# Swapping residues in a nanobody against a Rhizobium sigma-70 region 4 domain

The target is an RNA polymerase sigma-70 region 4 domain-containing protein from Rhizobium.

Target sequence: MTASKASRNVVIERKRREGATLAALAEEFGVSQSTISQILAKQEKNRRAIKRRLEAPLRRVTKPYGGQ

Starting nanobody: QVQLVETGGGLVQPGGSLRLSCAASGFTFSEYVHGWARQVPGKGLEWVSYIKENGITDYQDSVKGRFTISRDNAKSTVYLQMNSLKPEDTAVYYCATFNLEDDDEDGGVSWGQGTQVTVSS

Predicted structure:
Amino acid sequence: MTASKASRNVVIERKRREGATLAALAEEFGVSQSTISQILAKQEKNRRAIKRRLEAPLRRVTKPYGGQ
Amino acid sequence: QVQLVETGGGLVQPGGSLRLSCAASGFTFSEYVHGWARQVPGKGLEWVSYIKENGITDYQDSVKGRFTISRDNAKSTVYLQMNSLKPEDTAVYYCATFNLEDDDEDGGVSWGQGTQVTVSS
């Protein structure tokens, strides 16, 4: 079961939103502050990308006629 | 080629519930991010919720605590359970899917056709 890493990263993100410092997260999860920073930076990049894509103008192929 | 079909929309009273489904085909469902966006008449598209390939979910503040996104990999289907519905939730709801690991400028989003949700007494 690989859910523990996904659960860890979700908890790290939630606690950061609640105000936890990088140092506190690093101590709690037994990793370096650099590792915490990399996890959070990736999550933030992904959050921005997901929201941007979900609010982009609808440009998908919609074709009653010859959709290629 | 990716195909997405939304179902489950309809007319409900305030306080009611609906469950939207998004059946997907043409790709490896488990490797993709799936999400919902809605379009209120006279406004642009607004994100609602997403579920990442690793299970991380997020919700727009206005729906947190009322909406729940989930996925069923065996059926290649994403669900949006909408509870405690309000008139401001009235919109066309679109499901979307994309792979975050694709570095496309536009994100390579595939969209369904949309399903109307109307919350009115």

Every structure, contact and effect described here was computed, with each effect read from a structure prediction model's score for the interface; nothing was measured in a lab.

## 1. G35R + D104L + E105L

The starting nanobody was the first reference. In its CDR1, G35 only grazed the target's L54. In CDR3, D104 had no lasting partner and E105 lightly touched the target's R52. This design put a long, charged side chain at 35 and greasy ones at 104 and 105.

It scored far below the reference, which stayed in place. The model settled on no reliable docking, so there were no new contacts to read. One plausible factor is the loss of two acidic residues facing a target rich in lysine and arginine.

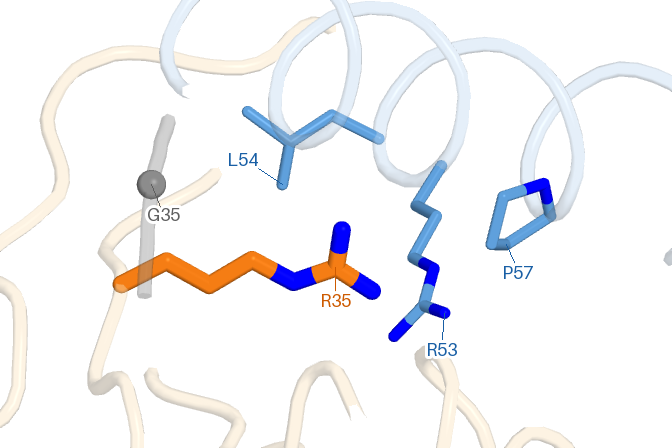
Close-up of G35R, with the old side chain in gray, the new one in orange and target residues R53, L54 and P57 in blue. Dashes in these pictures mark polar contacts in a single prediction; a bond that most other predictions lack is treated as absent in the text.

## 2. I56M + D58W + L100Y

Two swaps fell in CDR2, where I56 rested on the target's V10 and D58 formed a salt bridge with its R17. The third was in CDR3, where L100 lay against N46 and I50.

Predicted binding was stronger, and this design became the reference. The pose shifted: M56 now met E13, R14 and R17, while W58 lay along E13, R17 and R47. Y100 kept its predecessor's neighbors, and the binder's K52 gained a salt bridge with E13. The broader contact from two large side chains in CDR2 may have outweighed the lost charge pair, though the three swaps were not separated.

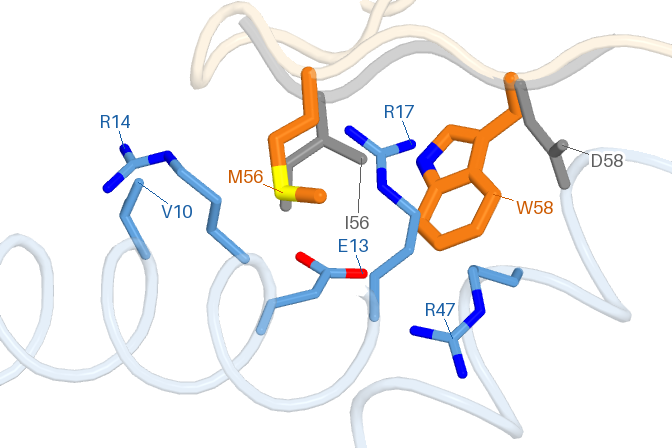
Close-up of I56M and D58W, with the old binder laid onto the new pose and target residues V10, E13, R14, R17 and R47.

## 3. E31K + V33T + W58D

In CDR1, E31 had no steady partner and V33 sat against the target's I50. In CDR2, W58 covered E13, R17 and R47; this design returned an aspartate there.

It was predicted to bind worse, so the reference stood. D58 paired with the target's K51 this time, and T33 merely brushed I50. The pose moved, costing K52 its salt bridge with E13, while M56 left R14 and reached V10. A single charge pair probably did not make up for the wide aromatic surface, and threonine is a more polar neighbor for I50 than valine.

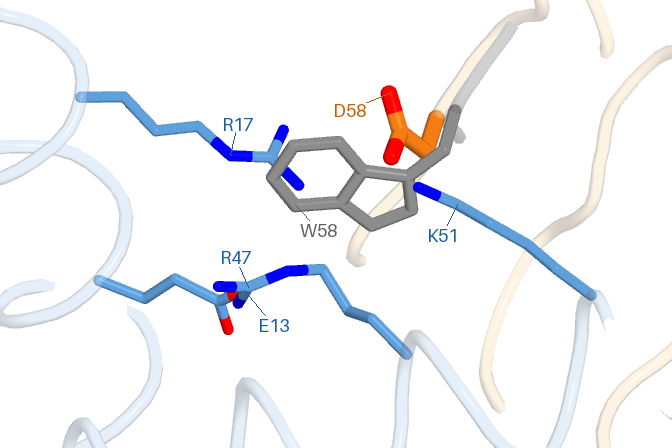
Close-up of W58D, with target residues E13, R17, R47 and K51.

## 4. G35S + T57K + D103E

G35 again grazed L54 from CDR1. T57, in CDR2, used its backbone to hydrogen-bond with the target's R17, and D103, in CDR3, held a salt bridge with K45.

The model rated this design far less likely to bind, and the reference was kept. No dependable pose came out, so the fate of those contacts is unknown. K57 would bring a positive charge near R17, and that repulsion may have contributed. D103E kept the negative charge, so charge alone gives no reason to blame it.

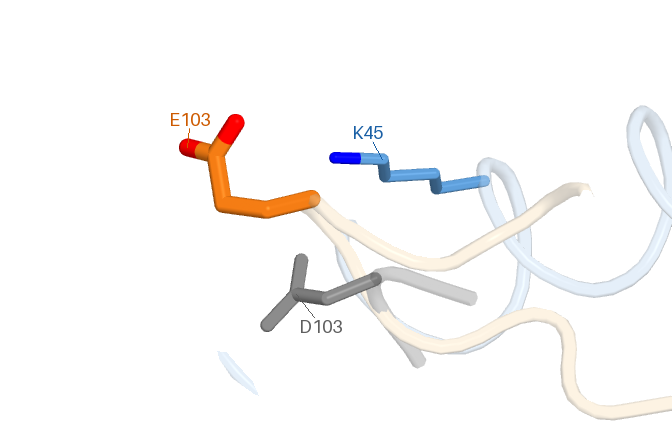
Close-up of D103E, with target residue K45.

## 5. T57I + F98L + G107P

T57's backbone bonded to R17. In CDR3, F98 nestled among the target's I50, R53 and L54, while G107 had no steady contact.

The combination was predicted to be deleterious, and the reference did not change. Yet I57 kept the backbone bond, L98 reached the same three residues, and P107 gained both a backbone hydrogen bond and side-chain contact with R53. Elsewhere, Y100 bonded to N46 and E105 formed a salt bridge with K45. These contacts do not explain the drop; leucine's smaller, non-aromatic side chain is one possible factor.

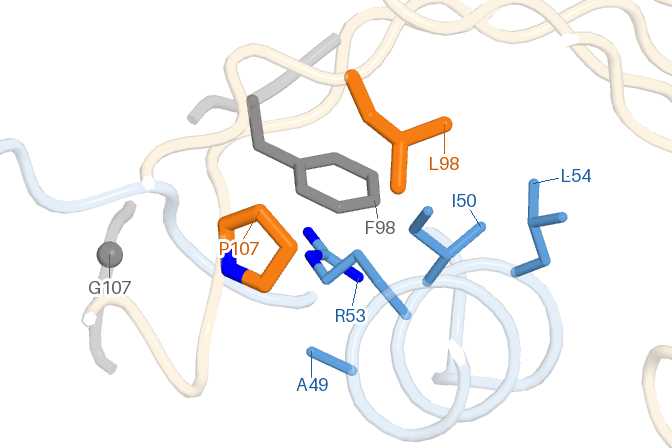
Close-up of F98L and G107P, with target residues A49, I50, R53 and L54.

## 6. Y50V + F98Y + D103G

Y50, in CDR2, pressed against the target's I50 and L54. F98 shared those two neighbors and also touched R53, while D103 paired with K45.

This design scored far below the reference, which remained. With no trustworthy pose, only the chemistry can be discussed. Valine offers less surface than tyrosine, tyrosine adds a polar hydroxyl where phenylalanine had none, and glycine removes the charge facing K45. Any of these might have hurt, and the design cannot say which did.

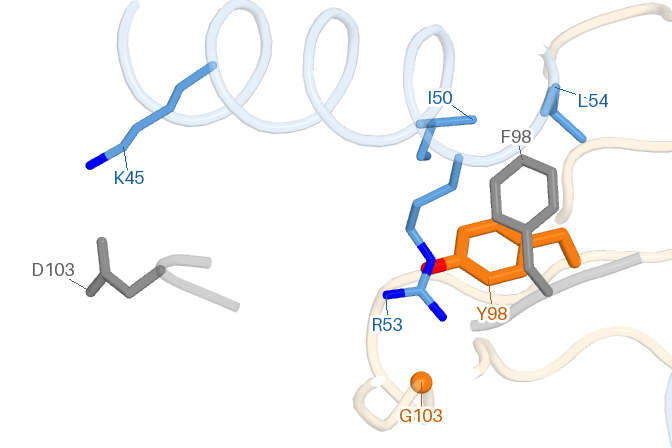
Close-up of F98Y and D103G, with target residues K45, I50, R53 and L54.

## 7. V33Y + Y50L + F98Q

All three positions met the target's I50: V33 from CDR1, Y50 from CDR2 and F98 from CDR3. Y50 and F98 also reached L54, and F98 touched R53.

Predicted binding was far weaker, leaving the reference as it was. The model again found no reliable arrangement. The swaps removed two aromatic rings from the nonpolar patch around I50 and L54 and put a polar glutamine in place of one of them, a likely handicap, though the share of each swap is unknown.

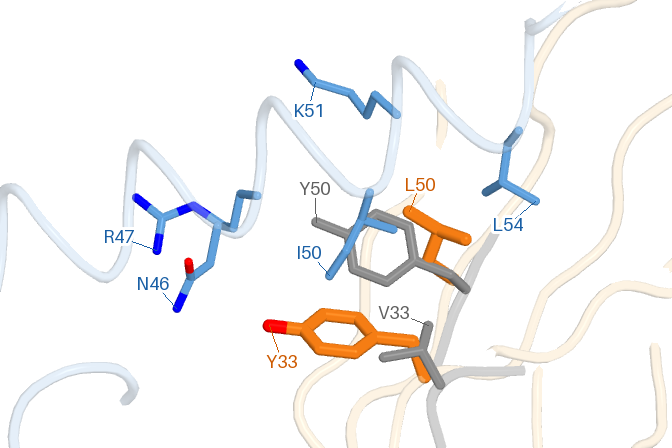
Close-up of Y50L and V33Y, with the variant laid onto the earlier design's pose and target residues N46, R47, I50, K51 and L54.

## 8. G35F + Y50W + A96G

G35 and A96, in CDR1 and CDR3, each made slight contact with the target's L54. Y50 lay against both I50 and L54. Here two of the three positions received larger aromatic side chains, and A96 lost its methyl group.

The result was predicted to be strongly deleterious, and the reference held. No confident docking emerged. Crowding is a reasonable suspicion, since phenylalanine is far bulkier than glycine and tryptophan is larger than tyrosine, but the combination isolates neither.

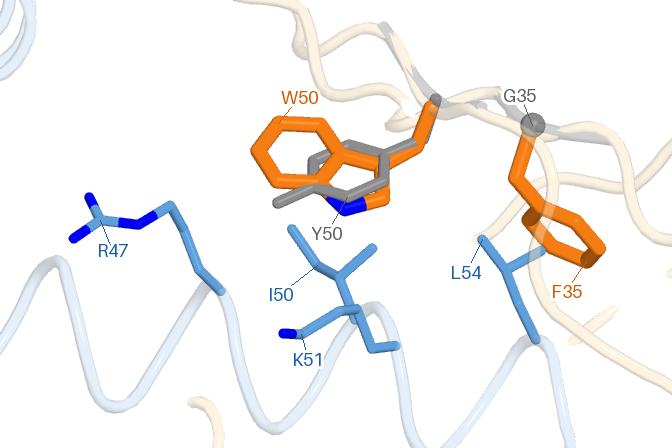
Close-up of Y50W and G35F, with the variant laid onto the earlier design's pose and target residues R47, I50, K51 and L54.

## 9. K52R

This single CDR2 swap exchanged one positive side chain for another. K52 formed a salt bridge with the target's E13 and rested on I50.

The design scored below the reference, which stayed. R52 kept both contacts and added a hydrogen bond to Q43, but the pose shifted. On contacts alone this looks like a gain, so they do not explain the result; the cost may lie in the altered pose.

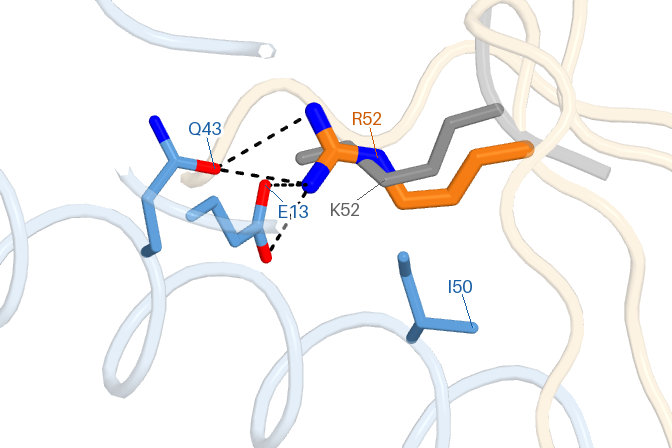
Close-up of K52R, with target residues E13, Q43 and I50.

## 10. V33W + E105R + S110T

V33 sat on the target's I50. In CDR3, E105 lightly touched R53 and S110 had no steady contact.

By the model, this design was much less likely to bind, and the reference was retained. It gave no dependable pose. Tryptophan takes far more room than valine, and R105 would set a positive charge near the target's own arginine. Both are plausible problems, but neither was tested alone.

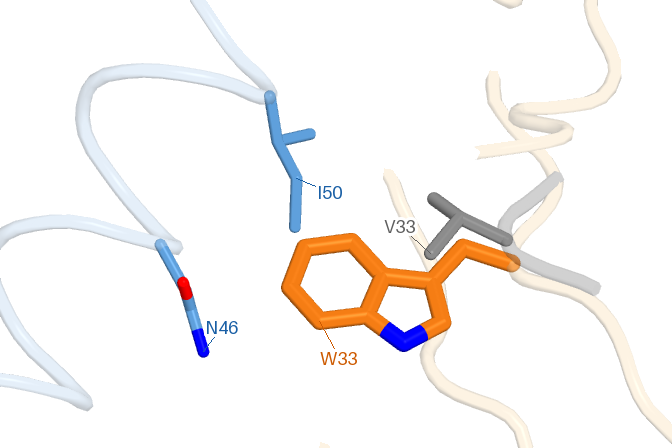
Close-up of V33W, with the variant laid onto the earlier design's pose and target residues N46 and I50.

## 11. T57N + N99K + D106S

T57's backbone bonded to the target's R17. In CDR3, N99 brushed R53 and D106 touched nothing steadily.

This design was predicted to bind better and became the new reference. The swapped positions themselves changed little: N57 kept the backbone bond, K99 still only brushed R53, and S106 stayed free. The differences lay nearby, where Y100 and D102 both gained hydrogen bonds to N46 while K52 lost its salt bridge with E13. The new polar contacts at N46 may account for the gain, but no single swap can claim it.

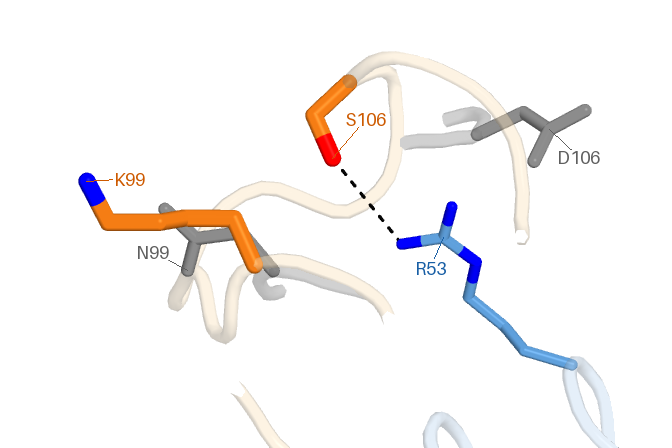
Close-up of D106S and N99K, with the old binder laid onto the new pose and target residue R53.

## 12. F98W

F98, in CDR3, was still surrounded by the target's I50, R53 and L54. Tryptophan keeps the aromatic character and adds size.

Predicted binding was far weaker, and the reference stood. Because this was the only swap, the loss belongs to it. The model found no reliable pose, so the cause cannot be seen directly, but the larger ring system may simply not fit where phenylalanine does.

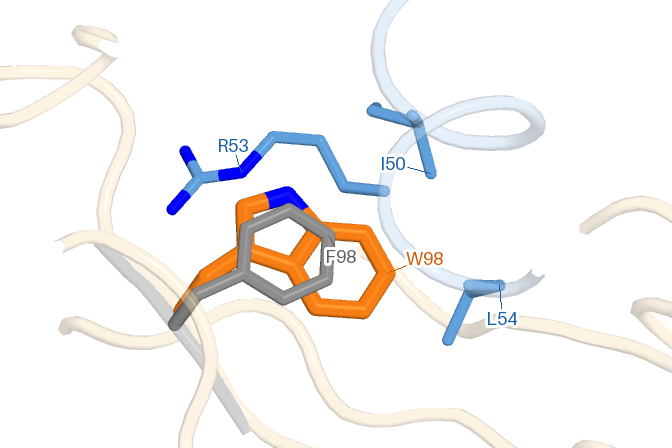
Close-up of F98W, with the variant laid onto the earlier design's pose and target residues I50, R53 and L54.

## 13. K52R

The swap from design 9 returned, now on a reference carrying N57, K99 and S106. In this setting K52 rested on the target's I50 but no longer paired with E13.

This time it was predicted to be beneficial, and the design became the reference. R52 stayed on I50. Farther away, Y100 reached A49, and D104 gained a backbone hydrogen bond to R53 as G107 lost its own. The direct contacts at 52 do not explain the gain. The reversal shows that the value of a swap can depend on the residues around it.

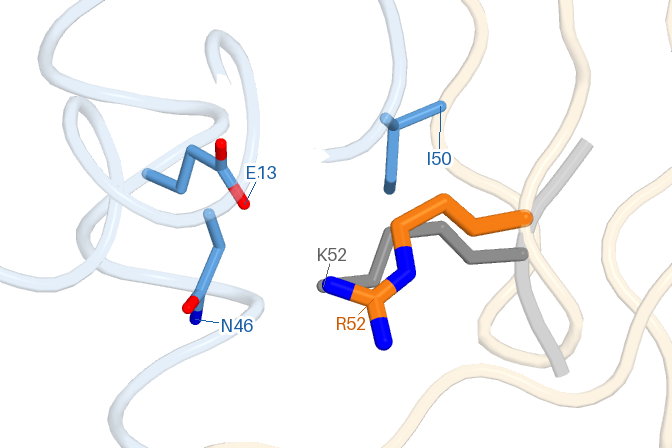
Close-up of K52R, with target residues E13, N46 and I50.

## 14. N54S + W58Q + Y100M

In CDR2, N54 touched the target's V10 and W58 spanned E13, R17 and R47. In CDR3, Y100 bonded to N46 and lay against N46, A49 and I50.

The design was predicted to bind worse, so the reference remained. S54 kept V10, but Q58 held only R47, and M100 lost both the hydrogen bond and A49. D102 gave up its salt bridge with K42, and F98 lost L54. New hydrogen bonds from N57 to R17, and from the backbones of K99 and D102 to R53, did not compensate. Losing two aromatic side chains is a likely part of the cost.

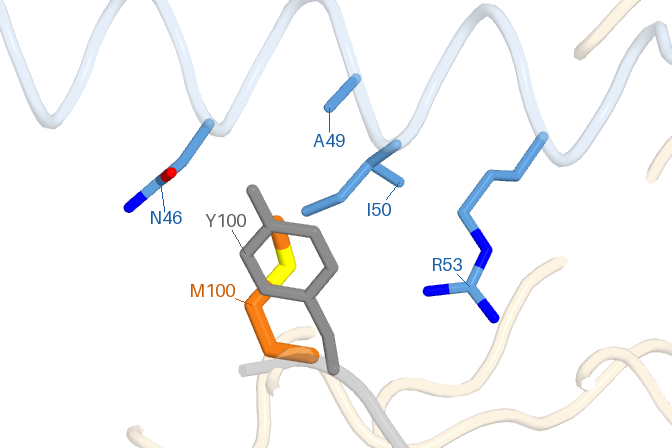
Close-up of Y100M, with target residues N46, A49, I50 and R53.

## 15. G107D

G107, near the end of CDR3, made only slight contact with the target's R53. Aspartate brought a negative charge to that spot.

The swap was predicted to be neutral, and the reference was not replaced. D107 still touched R53 only lightly. Around it, D104 formed a salt bridge with R53, Y100 leaned on the same arginine, and the backbone of S106 bonded to it. Extra contacts on R53 evidently did not raise the score, and the contacts do not show why.

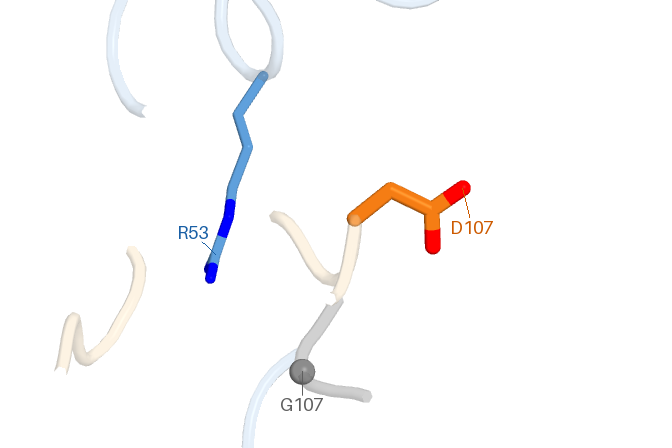
Close-up of G107D, with the old binder laid onto the new pose and target residue R53.

## 16. N54G + F98L + D104S

N54 touched the target's V10, F98 sat among I50, R53 and L54, and D104's backbone bonded to R53.

This design scored far below the reference, which stayed. G54 and S104 lost their contacts, and L98 kept only R53. R52 also came off I50, and D102 no longer rested on K42. M56 gained contact with R17, and N57 a hydrogen bond to it. The weakened hold on the nonpolar pair I50 and L54 probably mattered, although three swaps were made at once.

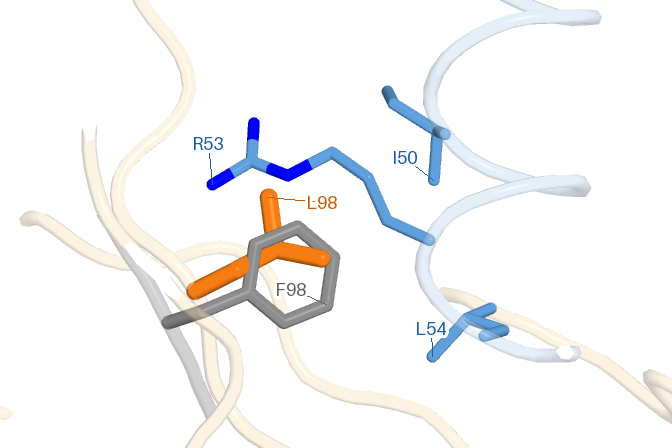
Close-up of F98L, with target residues I50, R53 and L54.

## 17. Y50F + Y100N + D102E

Y50 lay on the target's I50 and L54. Y100 bonded to N46 and covered A49 and I50, while D102 held K42 in a salt bridge and bonded to N46.

Predicted binding was weaker, and the reference held. F50 actually touched more, adding R47 and K51. But N100 kept only its bond to N46, and E102 lost all steady contact despite having the same charge as aspartate. The pose shifted, with the backbones of K99 and G107 now bonding to R53. The lost CDR3 contacts are the likelier cause.

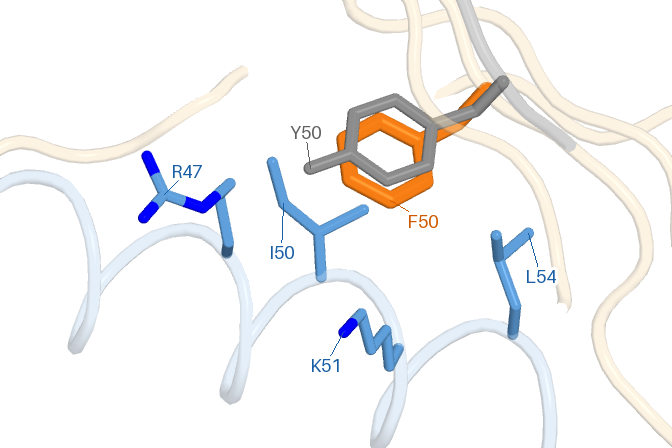
Close-up of Y50F, with target residues R47, I50, K51 and L54.

## 18. V33I + Y50L + N57E

V33 now only brushed the target's I50, Y50 rested on I50 and L54, and N57's backbone bonded to R17.

The design was predicted to bind far worse, and the reference was unchanged. I33 pressed on I50 more firmly and L50 kept both neighbors, but E57 lost R17. The pose shifted too: the framework residue W47 lost K51 and its backbone bond to E55 while gaining L58, L45 moved from E55 to R60, and N54 reached A6. The disturbed framework contacts may explain much of the drop.

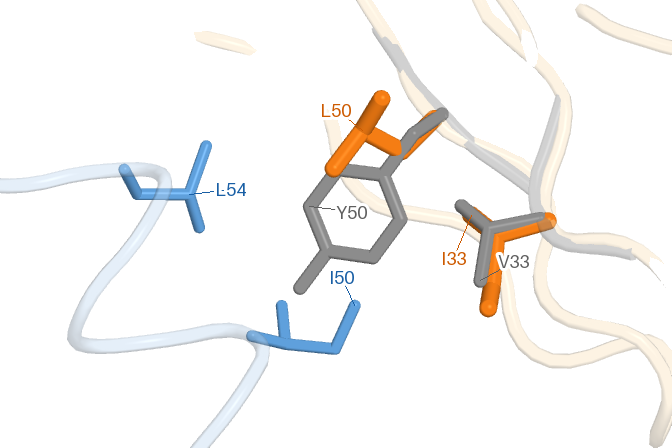
Close-up of Y50L and V33I, with the old binder laid onto the new pose and target residues I50 and L54.

## The final design

The best design overall was the one from design 13. It carries I56M, D58W, L100Y, T57N, N99K, D106S and K52R, and it scored far above the starting nanobody.

Final sequence: QVQLVETGGGLVQPGGSLRLSCAASGFTFSEYVHGWARQVPGKGLEWVSYIRENGMNWYQDSVKGRFTISRDNAKSTVYLQMNSLKPEDTAVYYCATFKYEDDDESGGVSWGQGTQVTVSS

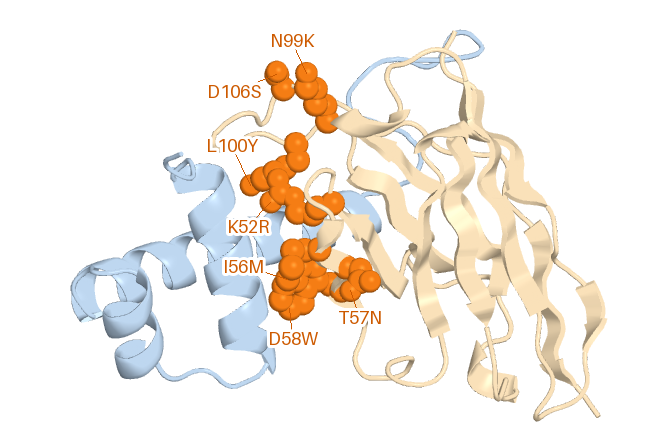
The whole final complex, with the target in pale blue, the binder in pale orange and the side chains that differ from the start as orange spheres.

## What this target wants from a binder

The predictions favor a nonpolar, aromatic center over the target's I50 and L54. F98 is the clearest case: tryptophan alone was strongly unfavorable there, and leucine, tyrosine and glutamine appeared only in losing combinations. Y50 is also best left alone, though its replacements were never tested singly. Small residues suit positions 33 and 35, where every change came in a design that scored worse.

Around that center, the predictions favor broad side chains in CDR2. M56 and W58 reach E13 and its arginine neighbors, and both designs that replaced W58 lost ground. At 57, asparagine is the best residue seen, while lysine, isoleucine and glutamate all came in losing designs. Arginine at 52 helped only in the later background.

In CDR3, Y100 pairs a ring with a hydrogen bond to N46, and D102 and D103 can answer the target's K42 and K45. Aspartate looks preferable to glutamate at both acidic positions, though only combinations support this.

What to avoid is extra bulk at 33, 35 or 98, polar side chains in place of F98, and added positive charge facing the target's arginines. More contacts did not always mean a better score, so a promising swap is worth retesting alone and again whenever its surroundings change.